# Side-chain replacements in a minibinder against a clostridial manganese transport regulator

Target, a manganese transport regulator from Clostridia: MKKRMQTDFEEIKETDTQLPSSRREIEEDMLEQICLIANAGAEITVEELGGRMNMSRREVNFYLKQLKTHGYVVREKDTYTGLQGRRAESGIFLTELGKITGEEFQYRHEILTQFLQFVGVSEEKAKEDACRMEHVISEETVQQICNFVDYGNTFERILKQSDLRSWYRPGRYQFLMGIYQIEKTCPRRFAREFKHFSENICLNVTEDESSFELIKREGEASSQNLWYKDPEQGWIQAEERMGNPRIPSGAFKFLTRCQDPIIEGVALIAFTRKGEKPVDWNSRELDVHIWKSEDKGHE

Starting binder: SRLDEILEELEEMLEEFDDPESRSIARLLEFYVERHIFDGDDSVDHEAIRRIINLLRSGKKKEAFELAKDFLRR

All structures and effects on binding described here come from computation, not experiment.

## Arginine in place of Leu28, tyrosine in place of Phe31 and Leu72, glutamate in place of Arg74

This mutant scores far below the starting binder, which remains the incumbent. On the binder's second helix, Leu28 originally rests against target Ile262 and His289, and Phe31 against a patch including target Phe190 and Phe194. The mutant cannot be placed reliably, perhaps because it brings charge and a hydroxyl into largely nonpolar surroundings.

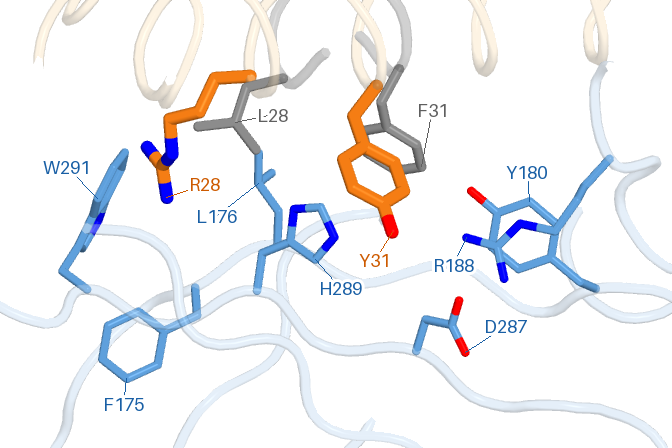
Tyrosine in place of Phe31 and arginine in place of Leu28 near target Leu176, Tyr180 and His289, with old side chains gray, new ones orange and target residues blue. Throughout, dashed lines are the polar contacts of just the one model drawn; the text follows the consensus of the predictions, so the two can differ.

## Tyrosine in place of Glu21, arginine in place of Glu34 and Phe38, histidine in place of Arg35

The modelled interface deteriorates sharply. Binder His35 keeps only a hydrogen bond to target Glu199 where arginine made a salt bridge, and loses the bond to the target's Phe197 backbone. Binder Arg38 puts a positive charge near target Arg217, probably a poor exchange for a ring lying against target Phe190, Phe194 and Lys195.

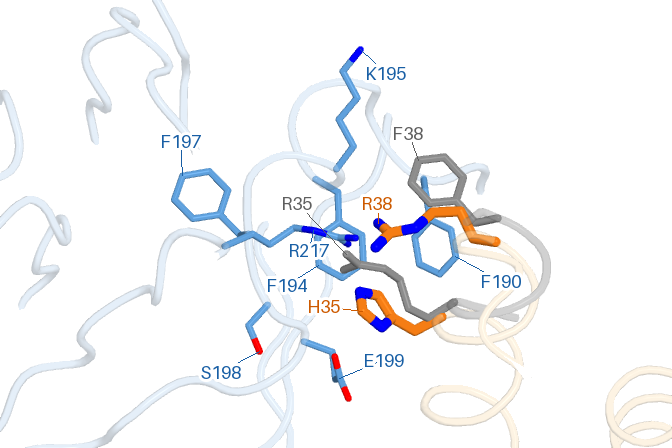
Histidine in place of Arg35 and arginine in place of Phe38, with target Phe190, Phe194, Glu199 and Arg217.

## Alanine in place of Glu21, isoleucine in place of Lys69

The mutant comes out ahead in the prediction and becomes the incumbent. Both positions keep their partners: residue 21 meets target Pro261, and residue 69, on the fourth helix, meets target Trp291. Uncharged side chains plausibly suit these rings better, although the contacts do not show which replacement matters.

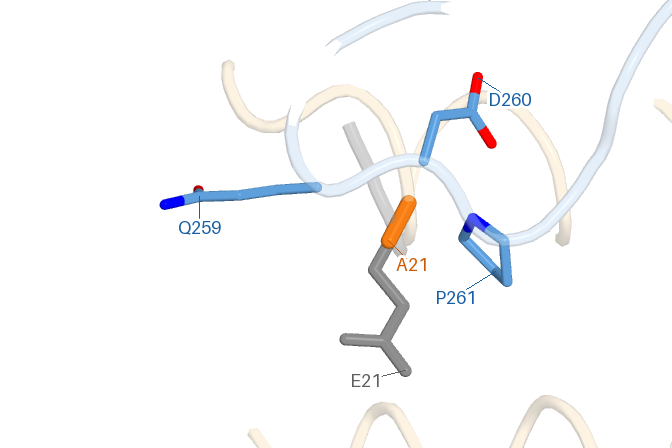
Alanine in place of Glu21, beside target Asp260 and Pro261.

## Methionine in place of Phe31, glutamine in place of Arg35

A much weaker binder is expected, and no dependable binding geometry emerges. Neutral glutamine cannot reproduce the salt bridge from binder Arg35 to target Glu199, and methionine exchanges a rigid ring for a flexible chain. Either could contribute.

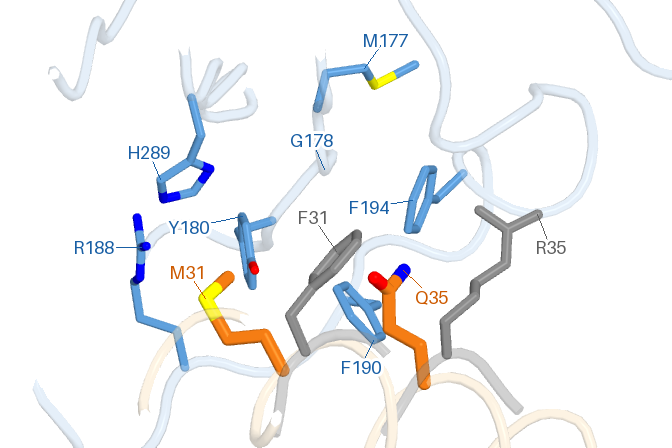
Methionine in place of Phe31 and glutamine in place of Arg35, overlaid on the incumbent's pose near target Met177, Phe190 and Phe194.

## Phenylalanine in place of Ala21, methionine in place of Ile25, lysine in place of Glu34, tyrosine in place of Arg73

This combination falls far behind in the prediction. Binder Tyr73 lies against target Gln174 and Trp291 but gives up arginine's hydrogen bonds to Gln174, while binder Phe65 loses target Ile262. The other replaced positions largely keep their partners, so the size of the drop is only partly explained.

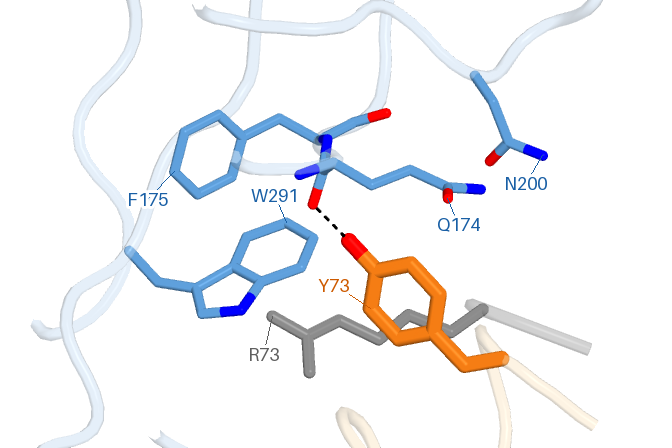
Tyrosine in place of Arg73, with target Gln174 and Trp291.

## Histidine in place of Leu28, tryptophan in place of Phe65

The mutant scores far below the incumbent, and its position on the target is uncertain. Binder Leu28 and Phe65 both cover target Ile262, with Phe65 also reaching target Pro261 and Trp291. A polar ring and a larger one may be hard to accommodate around this shared residue.

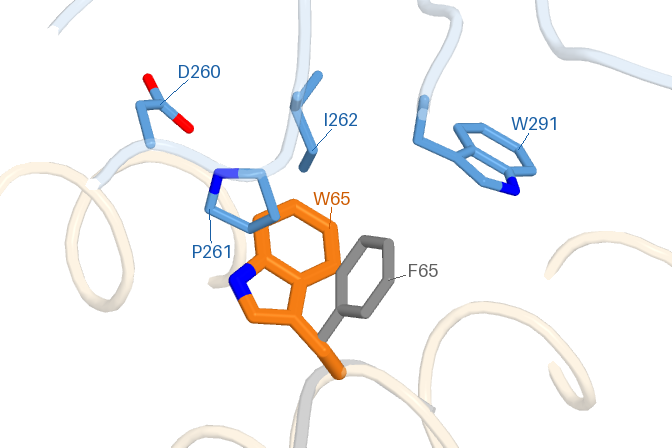
Tryptophan in place of Phe65, overlaid on the incumbent's pose beside target Pro261, Ile262 and Trp291.

## Arginine in place of Glu9, lysine in place of Arg35, leucine in place of Phe65, glutamine in place of Arg73

Here the modelled interface deteriorates. Binder Lys35 preserves the salt bridge to target Glu199 but not the bond to the target's Phe197 backbone. The smaller Leu65 no longer reaches target Trp291, and binder Ser24 loses its hydrogen bond to target Asp260, both plausible costs. Position 9, on the first helix, has no lasting contact either way.

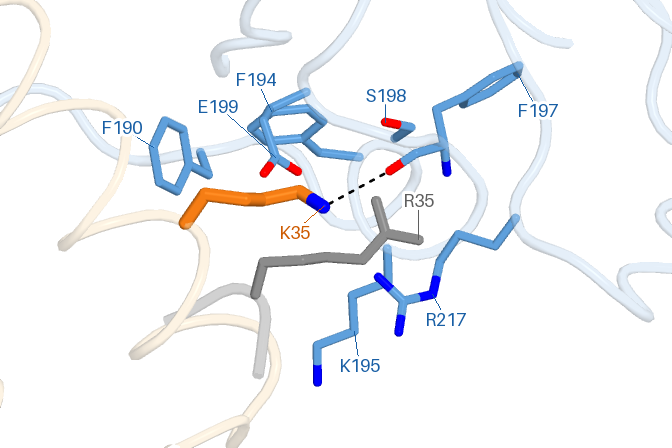
Lysine in place of Arg35, with target Phe194, Phe197, Glu199 and Arg217.

## Valine in place of Phe31, arginine in place of Glu34, lysine in place of His36, histidine in place of Arg73

This mutant is expected to be a stronger binder and takes over as the incumbent. Binder Val31 trades phenylalanine's broad contact for target Leu176, and His73 keeps a hydrogen bond to target Gln174. Binder Arg34 bonds to the target's Arg188 backbone, while Lys36 and the unchanged Arg27 gain salt bridges to target Glu199 and Glu264, respectively. These polar links may outweigh the lost packing, but no replacement is tested alone.

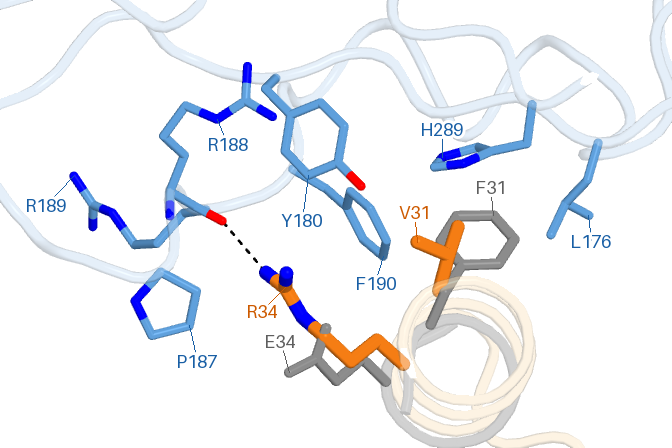
Valine in place of Phe31 and arginine in place of Glu34, with target Leu176, Arg188 and Phe190.

## Methionine in place of Leu28, tryptophan in place of Asp39

The prediction puts this mutant far behind, without a trustworthy docked arrangement. Tryptophan removes the salt bridge between binder Asp39 and target Arg217, a likely cost. Methionine may also fit less well than leucine among target Leu176, Ile262, His289 and Trp291.

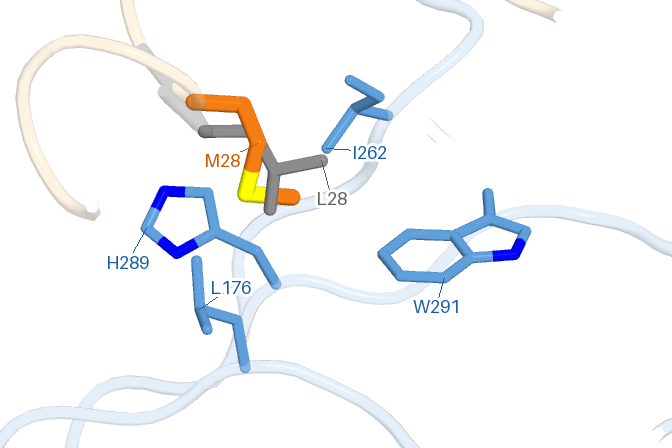
Methionine in place of Leu28, with target Leu176, Ile262, His289 and Trp291.

## Valine in place of Ala21, isoleucine in place of Val31, alanine in place of Leu72, leucine in place of His73

The mutant scores below the incumbent. Binder Ile31 additionally reaches target His289, and Leu73 target Phe175. However, Leu73 loses the hydrogen bond to target Gln174, and binder Arg27 its salt bridge to target Glu264. The added nonpolar contact apparently fails to compensate.

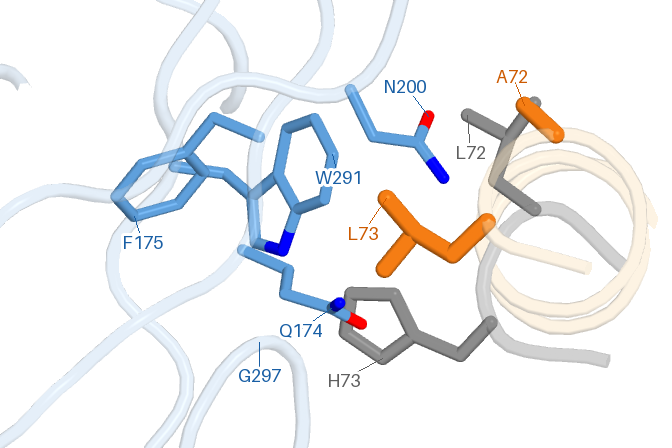
Leucine in place of His73 and alanine in place of Leu72, near target Gln174, Phe175 and Trp291.

## Tyrosine in place of Pro20, glycine in place of Ala21

The predicted outcome is essentially unchanged, and the incumbent stays. Binder Tyr20 finds target Arg257, whereas Gly21, lacking a side chain, only grazes target Pro261. The changes may cancel, or this end of the helix may contribute little.

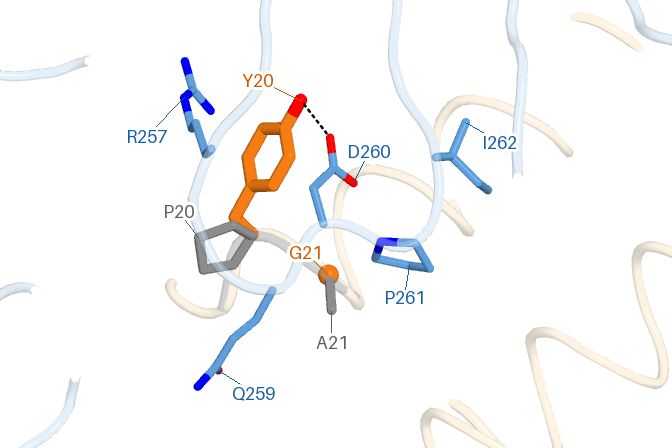
Tyrosine in place of Pro20 and glycine in place of Ala21, with target Arg257, Asp260 and Pro261.

## Alanine in place of Leu28, lysine in place of Arg35

The modelled interface improves, making this mutant the incumbent. Binder Ala28 retains only target Ile262. Lys35 loses arginine's salt bridge to target Glu199, but now lies along target Phe190 and bonds to the backbones of target Phe194 and Phe197. Lysine here also appeared in a mutant that scored below its incumbent, so any benefit probably depends on the surrounding residues.

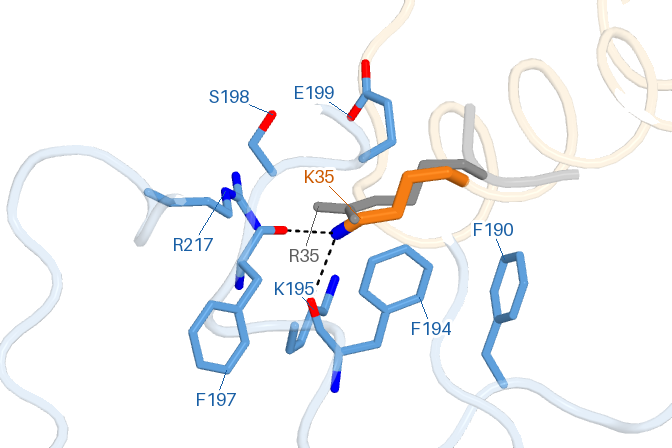
Lysine in place of Arg35, with target Phe190, Phe194, Phe197 and Glu199.

## Leucine in place of Ala28, isoleucine in place of Val31

The mutant scores about level with the incumbent, which is retained. Binder Leu28 regains target Leu176, His289 and Trp291, and Ser24 bonds to target Asp260 again, but Arg27 loses target Glu264. The extra bulk seems to exchange one set of contacts for another. This hints that Lys35 supplied the preceding gain, though Ile31 clouds the comparison.

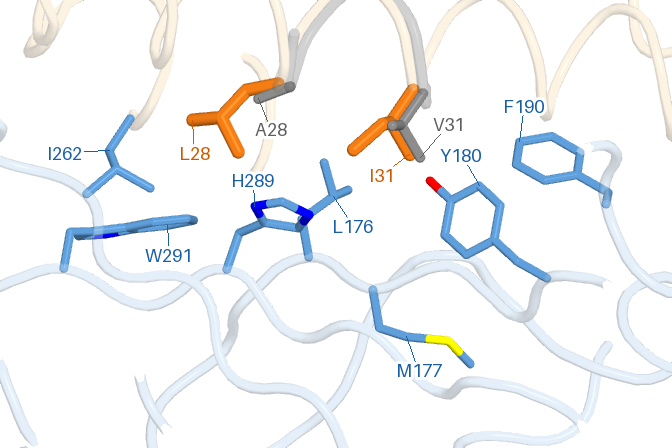
Leucine in place of Ala28 and isoleucine in place of Val31, with target Leu176, Ile262, His289 and Trp291.

## Lysine in place of Ala21, methionine in place of Ser24, asparagine in place of Tyr32, isoleucine in place of Arg34

A far weaker binder is expected, with no credible placement on the target. Isoleucine cannot make the side-chain bond from binder Arg34 to the target's Arg188 backbone, and asparagine removes the ring that met target Glu199. Longer side chains at 21 and 24 may also crowd the target loop from Asp260 to Ile262.

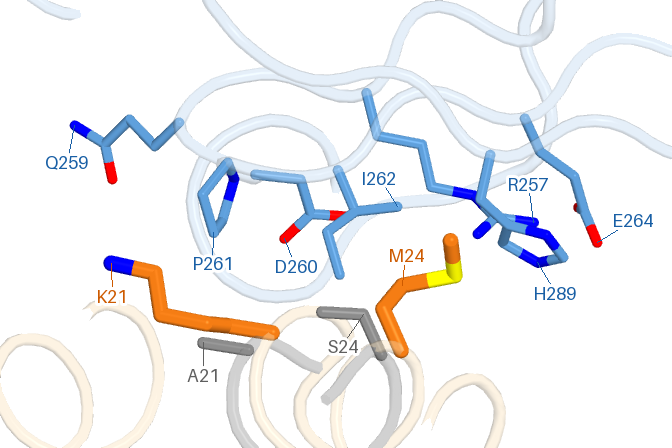
Methionine in place of Ser24 and lysine in place of Ala21, near target Asp260, Pro261 and Ile262.

## The final design and the target's preferences

The best design carries Ala21, Ala28, Val31, Arg34, Lys35, Lys36, Ile69 and His73. It scores far above the starting binder, and its interface is predicted with confidence.

Final binder: SRLDEILEELEEMLEEFDDPASRSIARALEVYVRKKIFDGDDSVDHEAIRRIINLLRSGKKKEAFELAIDFLHR

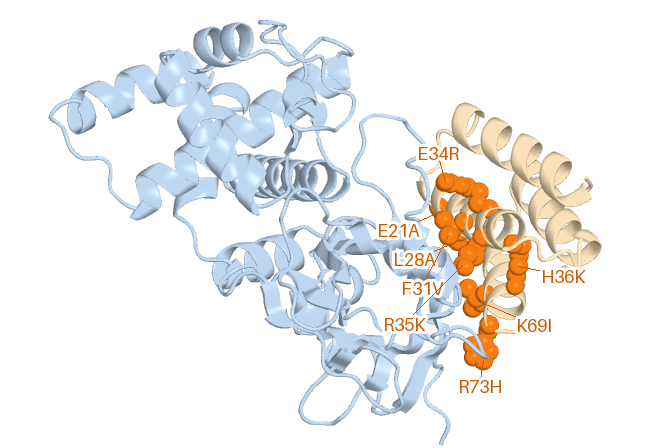
The final complex, with the target pale blue, the binder pale orange and side chains that differ from the start as orange spheres.

The predictions favor an interface built on the binder's second and fourth helices. Small or branched nonpolar side chains at 21, 28 and 31 suit target Pro261, Ile262 and Leu176, respectively. Binder Phe38 covers target Phe190 and Phe194, while Phe65 and Ile69 cover target Trp291.

Around these patches, the favored binder residues are Arg34 and Lys35 for bonding to the target's loop backbone, Arg27 and Lys36 for target Glu264 and Glu199, Asp39 for target Arg217, and a hydrogen-bonding residue at 73 for target Gln174.

With the caveat that replacements were always made in groups, the predictions argue against polar or charged residues at 28, loss of positive charge at 35, and replacement of Phe38, Asp39 or Phe65.